A loop tyrosine sits at one side of the binding site on this target, a bacterial phage-related protein, facing the heavy chain of an antibody Fv. All the structures and outcomes here come from computation, not from measurement.

Target sequence: MIYPNNIEYKIKFYKDSQTGKSPVLEYIDNLNRKERAKILKYIEFLREHEGYLDEPYSKHIKGKIRELRVDFSKNRFRIFYFIFIEKTIILLHAFLKKTEKTPIQDIKRAEANYCDVLNNAKLYE

Starting Fv: VH: QVQLVQSGAEVKKPGASVKVSCKAFGYISPANLIHWVRQAPGQGLEWVGWIHPYNGKTNYAQKFQGRVTMTRDTSISTAYMELSRLRSDDTAVYYCARSRPKLDRFRIWGQGTMVTVSS VL: DIQMTQSPSSVSASVGDRVTIACRASESVLIFLNWYQQRPGKAPQLLIYAAYKLESGVPSRFSGSGSGTDFTLTINSLQPEDFATYYCQQDNSYPLTFGGGTKLEIK

Predicted complex (target, then binder):
């Protein structure tokens, strides 16, 4: 089987429909240069693989939501995302994972952002 | 262009098993799933389950759990659905169809395989 | 399981007519609702996905709307090739479920 380089897939950042802020972008912008560089590299890796990576790089979380896993030094960065409609990967929520279990608050934030995307679907076409 | 080509019609007696094949031609992304959907004569569509052709994982509708087995042979790009302990109400056209994980809309369907279960 | 209910079960119409087909889910499927056309003896063909997105190659006289539990397929200016059976299908959660179908017949 051949895996073509898929230039058609796009990354988009969730934008809060009420505030206009993009929480994942803001999270990434507040990281140091090396952390940011690795996270952006892994986001591009995700895009190149059509939003589907095997463990340990990504895993299923809930419903249509998956997580991208980026480890740097002792920090375990996690970015929740989903594939929107077709060939668009929307990054919903980013956080530093401090425990073995994914915190339920982070899952609930991602679900809320996911619903906000779907309620404003035309903005992401 | 991707095509799905299925094996030919089968006539079976109650209690037997049937194995239907679905061969894929063209580009196959590792993110694709092969689904099975059946349609009894004059009836609507019923989802049976899916198989991930690369890792072999499956997901079956509860109604078929214990009677259906989905397998694949990656060397010939073929998925299989085997249904055991056949009953007359398993008489249907069995379709394979392709989707991406979590985007389970079916752009590409096989031509269908009629399975008739009669005594 | 999410039950999908289509109405009407059949409709009789003439070439040039506008037809609306409804699909109701027993619980919210958000925008994850697809529409298929099935001609006799053929596999279903995807018309609409994500409630409102027109599949490539499908004529613009087809449109979809709705979200949550209530969805509509509209066919403007019916053509002879549109007389077929139409199914909605949700892909919000497993098991995937289909509506019972709406048969569109020539008057």
């Amino acid at each position: 089987m051949i895996y073509p380089n898929n230039i058609e897939y796009k990354i988009k950042f969730y934008k809060d429909s009420q505030t206009g802020k993009s929480p994942v972008l803001e999270y990434i912008d507040n990281l140091n240069r090396k952390e940011r560089a690795k996270i952006l590299k892994y986001i591009e890796f995700l895009r190149e693989h059509e939003g589907y990576l095997d463990e340990p790089y990504s895993k299923h979380i809930k419903g249509k939501i998956r997580e991208l896993r980026v480890d740097f030094s002792k920090n375990r960065f996690r970015i929740f995302y989903f594939i929107f409609i077709e060939k668009t990967i929307i990054l919903l929520h980013a956080f530093l994972k401090k425990t073995e279990k994914t915190p339920i608050q982070d899952i609930k934030r991602a679900e809320a952002n996911y619903c906000d995307v779907l309620n404003n679907a035309k903005l992401y076409e | 262009q991707v095509q799905l080509v299925q094996s030919g019609a089968e006539v079976k007696k109650p209690g037997a098993s049937v194995k239907v094949s679905c061969k894929a031609f063209g580009y196959i992304s590792p993110a694709n799933l092969i689904h099975w959907v059946r349609q009894a004569p004059g009836q609507g569509l019923e989802w049976v389950g899916w198989i991930h052709p690369y890792n072999g994982k499956t997901n079956y509708a509860q109604k078929f759990q214990g009677r259906v087995t989905m397998t694949r042979d990656t060397s010939i790009s073929t998925a299989y659905m085997e249904l055991s302990r056949l009953r007359s109400d398993d008489t249907a056209v069995y379709y394979c169809a392709r989707s991406r994980p979590k985007l389970d809309r079916f752009r590409i369907w096989g031509q269908g395989t009629m399975v008739t279960v009669s005594s | 399981d999410i039950q999908m209910t289509q109405s009407p079960s059949s409709v009789s119409a003439s070439v040039g007519d506008r037809v609306t087909i409804a699909c109701r889910a027993s619980e919210s499927v958000l925008i994850f609702l697809n529409w298929y056309q099935q001609r006799p003896g053929k596999a279903p063909q995807l018309l609409i996905y994500a409630a409102y997105k027109l599949e490539s190659g499908v004529p613009s006289r087809f449109s979809g709307s709705g979200s949550g539990t209530d969805f509509t397929l509209t066919i403007n200016s019916l053509q002879p090739e549109d007389f077929a059976t139409y199914y909605c299908q949700q892909d919000n959660s497993y098991p995937l479920t289909f509506g019972g179908g709406t048969k569109l017949e020539i008057k």

Numbering is sequential along each chain, not by an antibody scheme. Binder residues are marked VH or VL, and unmarked residues belong to the target. Each design is built on and compared with the baseline, the best design so far.

## Design 1: VH A31→F and VL Y52→V

VH A31 in CDR-H1 rests against target Y52. VL Y52 in CDR-L2 lies against A121 and E125 and hydrogen-bonds to the latter. The pair underperforms the starting baseline in silico by a wide margin and is dropped. No reliable pose emerges. Phenylalanine may be too large, and valine cannot supply that hydrogen bond, but neither edit can be blamed alone.

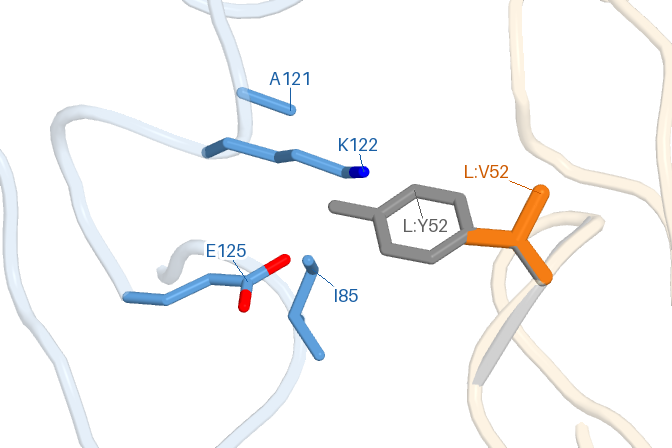
VL Y52→V laid onto the earlier pose near I85, A121, K122 and E125, with the old side chain gray, the new one orange and target residues blue. Each close-up shows one of several predicted models, with close polar atoms joined by dashes; only those that persist from model to model count as bonds in the text.

## Design 2: VH L103→Y

This CDR-H3 leucine sits against I83, on a target strand. In silico, tyrosine underperforms badly, so leucine stays. There is no trustworthy pose to inspect, but the spot probably lacks room for a bigger ring with a polar tip.

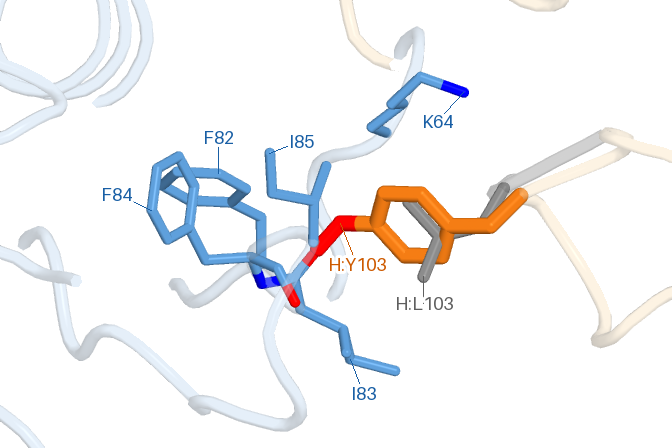
VH L103→Y beside K64, F82, I83, F84 and I85.

## Design 3: VH Y54→L

VH Y54 in CDR-H2 has no consistent target contact at this stage. The design ties with the baseline and is not kept. Leucine finds no partner either. Contacts appear elsewhere, VH H52 and VH P101 with target Y52 and VH R100 with Y9, without any net benefit.

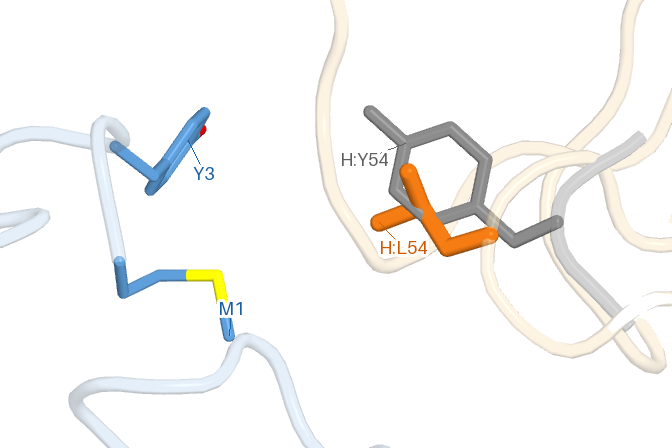
VH Y54→L with target M1 and Y3.

## Design 4: VH Y54→V

The same unengaged tyrosine becomes a smaller, branched residue. The computed result is level, and the baseline stands. Valine also makes no lasting contact, suggesting that this position contributes little here.

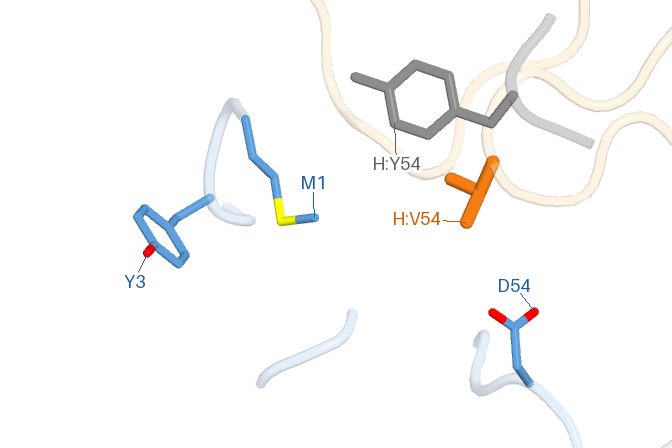
VH Y54→V with target M1, Y3 and D54.

## Design 5: VH P30→R

The CDR-H1 proline only grazes target Y52. Arginine outperforms it in silico and enters the baseline. It forms a salt bridge with D54, while VH A31 meets E50, and VH H52 and VH N55 engage target Y52 through packing and a hydrogen bond, respectively. The gain may owe as much to these neighbors settling in as to the charge pair.

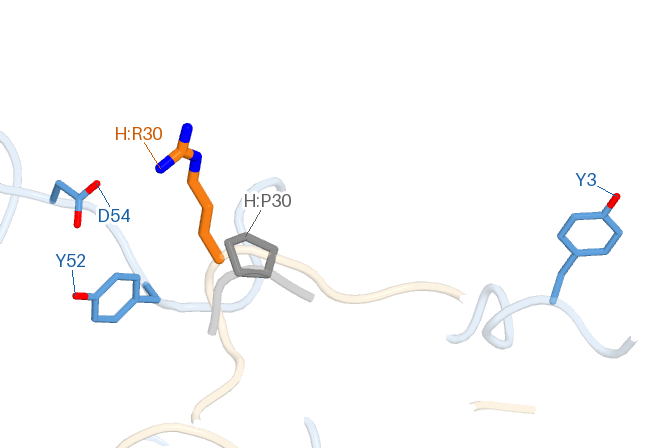
VH P30→R near target Y3, Y52 and D54.

## Design 6: VH R105→K and VL N92→I

VH R105 in CDR-H3 hydrogen-bonds to the I85 backbone, and VL N92 in CDR-L3 brushes K64 and Y114. This design underperforms in silico, and both edits are discarded. Lysine keeps the hydrogen bond and adds a salt bridge to E86, while isoleucine only skims K64. However, VH H52 loses target Y52 and VL L30 loses Y114. That lost packing may outweigh the new bridge, though the responsible edit is unclear.

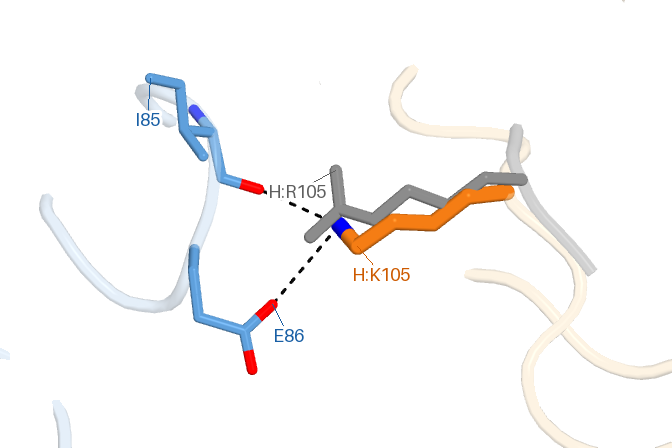
VH R105→K beside I85 and E86.

## Design 7: VH H52→M and VL F32→W

VH H52 in CDR-H2 leans on target Y52, while VL F32 in CDR-L1 sits among K64, Y114 and L118. Together the edits strongly outperform the baseline in silico, and both carry forward.

Methionine stays against target Y52. Tryptophan contacts K64, I85 and L118 and hydrogen-bonds to Y114, which a phenylalanine side chain cannot do. VL D91 also gains a salt bridge with K64, although some packing elsewhere is lost. A larger ring with a hydrogen-bond donor plausibly suits this partly polar patch, but the methionine may share the credit.

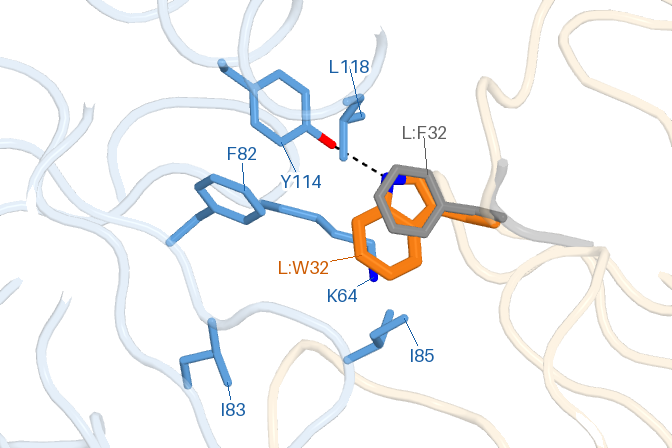
VL F32→W among K64, F82, I85, Y114 and L118.

## Design 8: VH R30→P

In the current baseline, VH R30 makes only glancing contact with H49 and D54. Restoring proline makes no real difference in silico, so arginine remains. Proline has no steady partner, but VH K57 pairs with D54 and VH K102 regains K64. These may compensate, and arginine appears dispensable in this setting.

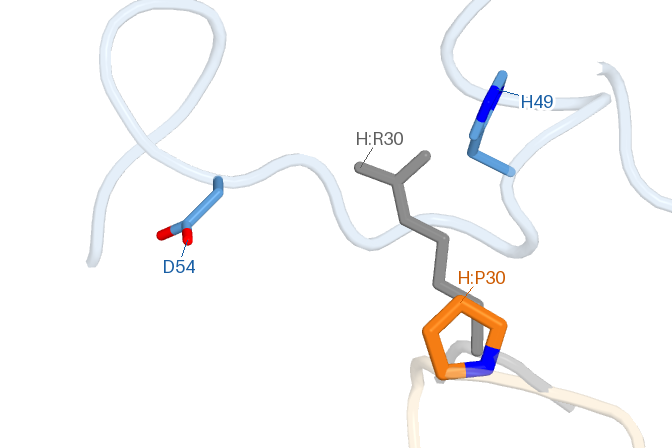
VH R30→P near H49 and D54.

## Design 9: VH R100→E

This CDR-H3 arginine hydrogen-bonds to Y9 and the E50 backbone. The charge reversal matches the baseline in silico and is not adopted. Glutamate hardly reaches Y9, and hydrogen bonds from VH K102 to H60 and G63 and from VH R105 to I85 disappear. The contacts do not explain why this costs so little.

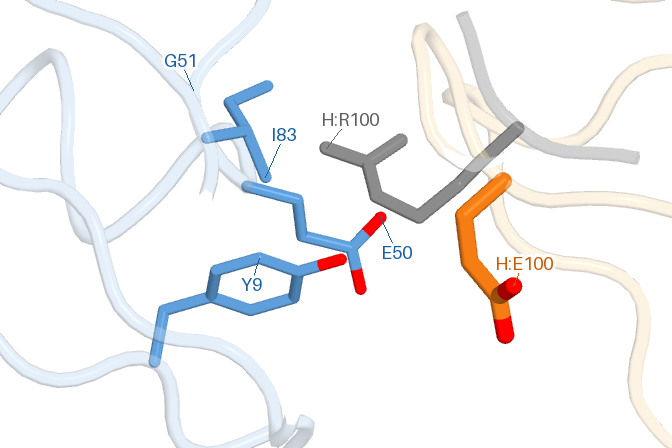
VH R100→E near Y9, E50, G51 and I83.

## Design 10: VH K57→L

VH K57 in CDR-H2 just brushes target Y52. The design comes out even, leaving the baseline unchanged. Leucine makes no stable contact, and VL Y49 loses a hydrogen bond to E86. The edited position is probably too peripheral to matter much.

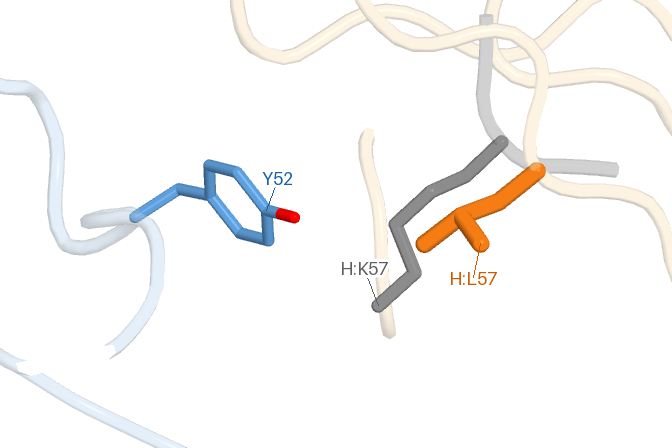
VH K57→L near target Y52.

## Design 11: VH A31→V

The CDR-H1 alanine now only skims E50 and target Y52. With valine, the design outperforms in silico and becomes the baseline. Valine packs against both residues, while VH K102 meets K64 and VH L103 meets I85. A little extra bulk seems to fill a gap. Phenylalanine may have overfilled it in design 1, though the second edit there leaves this open.

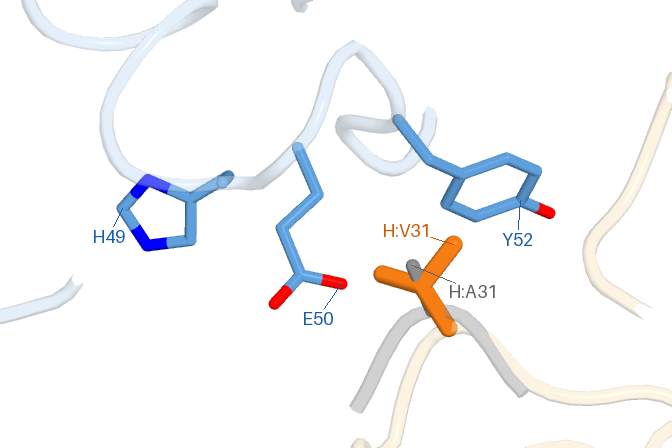
VH A31→V beside target H49, E50 and Y52.

## Design 12: VH R100→P

Here VH R100 hydrogen-bonds to Y9 and the E50 backbone and lies against I83. Proline underperforms in silico and is set aside. It scarcely touches Y9, and other CDR-H3 contacts go: VH P101 with target Y52, VH K102 with K64, and VH R107 with E86. Since glutamate is tolerated in design 9, proline's constraint on the backbone is a likelier cause than the lost positive charge.

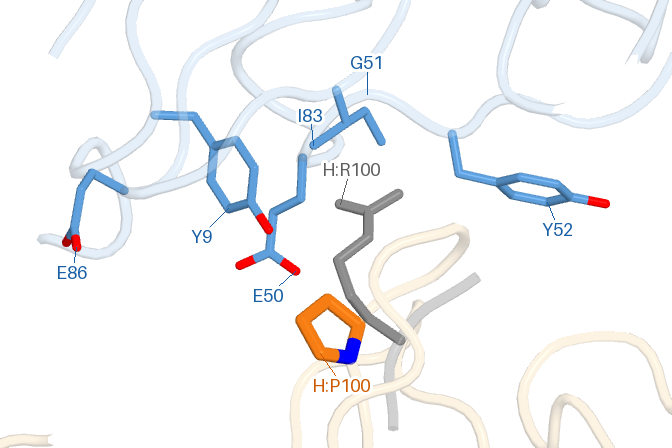
VH R100→P with target Y9, E50, Y52, I83 and E86.

## Design 13: VL A50→Y

This CDR-L2 alanine lightly touches I85. In silico the edit underperforms, so alanine is retained. Tyrosine packs against F84 and I85, and CDR-L1 picks up contacts, but VH L103 and VL Y49 both lose I85. The ring may be displacing neighbors that fit better.

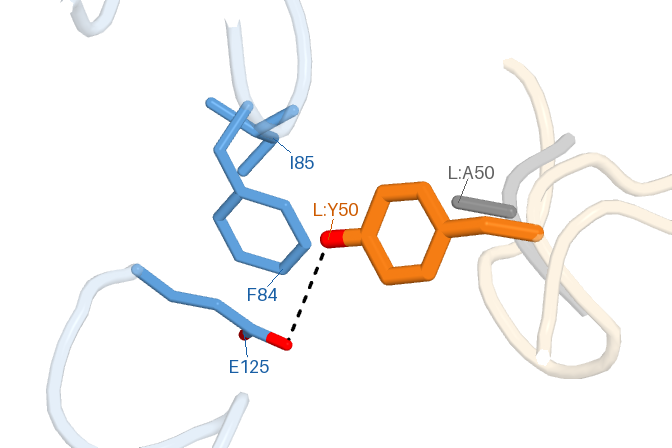
VL A50→Y near F84, I85 and E125.

## Design 14: VH P101→F and VL Y49→N

VH P101 in CDR-H3 contacts target Y52, and the framework residue VL Y49 rests on I85. The combination outperforms in silico and takes over as the baseline. Phenylalanine spans target Y52 and R66, whereas asparagine only grazes I85. VH R30 now engages H49 and the target Y52 backbone, although VH V31 loses that tyrosine and CDR-H3 loses its I85 contacts. Reaching R66 may help, since aromatic rings pair well with arginine, but neither edit is tested alone.

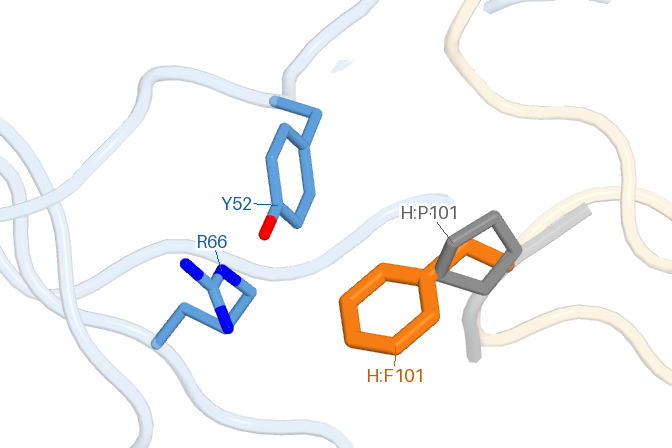
VH P101→F beside target Y52 and R66.

## Design 15: VH F101→E

The phenylalanine lies against target Y52 and R66. Glutamate performs on a par with it in silico, and the baseline holds. It keeps the tyrosine contact and forms a salt bridge with R66, so charge pairing can apparently stand in for aromatic packing.

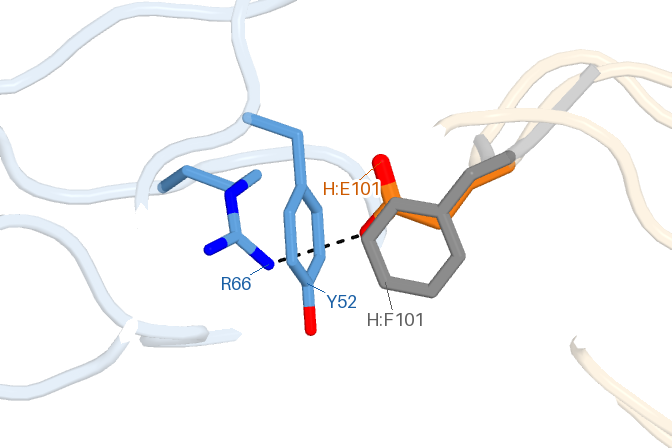
VH F101→E beside target Y52 and R66.

## What the predictions favor

Design 14 is the best overall and far outperforms the start in silico, with a confidently predicted interface. It carries VH P30→R, VH A31→V, VH H52→M, VH P101→F, VL F32→W and VL Y49→N.

Final Fv: VH: QVQLVQSGAEVKKPGASVKVSCKAFGYISRVNLIHWVRQAPGQGLEWVGWIMPYNGKTNYAQKFQGRVTMTRDTSISTAYMELSRLRSDDTAVYYCARSRFKLDRFRIWGQGTMVTVSS VL: DIQMTQSPSSVSASVGDRVTIACRASESVLIWLNWYQQRPGKAPQLLINAAYKLESGVPSRFSGSGSGTDFTLTINSLQPEDFATYYCQQDNSYPLTFGGGTKLEIK

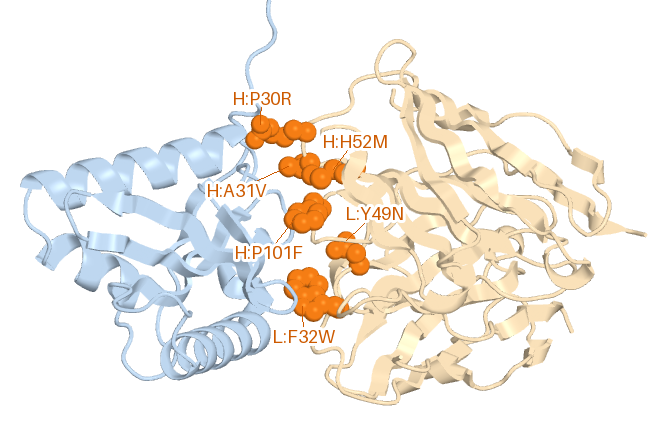
The final complex, with the target pale blue, the binder pale orange and side chains that differ from the start as orange spheres.

The predictions favor close hydrophobic packing: leucine at VH 103 against I83, and VL L30, VL I31 and VL W32 on the helix bearing Y114 and L118. Around target Y52 and E50, they favor a small branched residue at VH 31, with methionine at VH 52 and a side chain at VH 101, aromatic or acidic, that reaches R66. Support for VL W32 and VH M52 applies to them as a pair.

Polar contacts complete the modelled interface: VH K102 with H60 and the G63 and K64 backbone, VL D91 with K64, and VL Y52 and VL K53 with E125. VH 54 and VH 57 tolerate the substitutions tried.

The changes to avoid are tyrosine at VH 103 or VL 50, proline at VH 100, and the paired edits of designs 1 and 6. An added contact or salt bridge does not by itself improve predicted binding.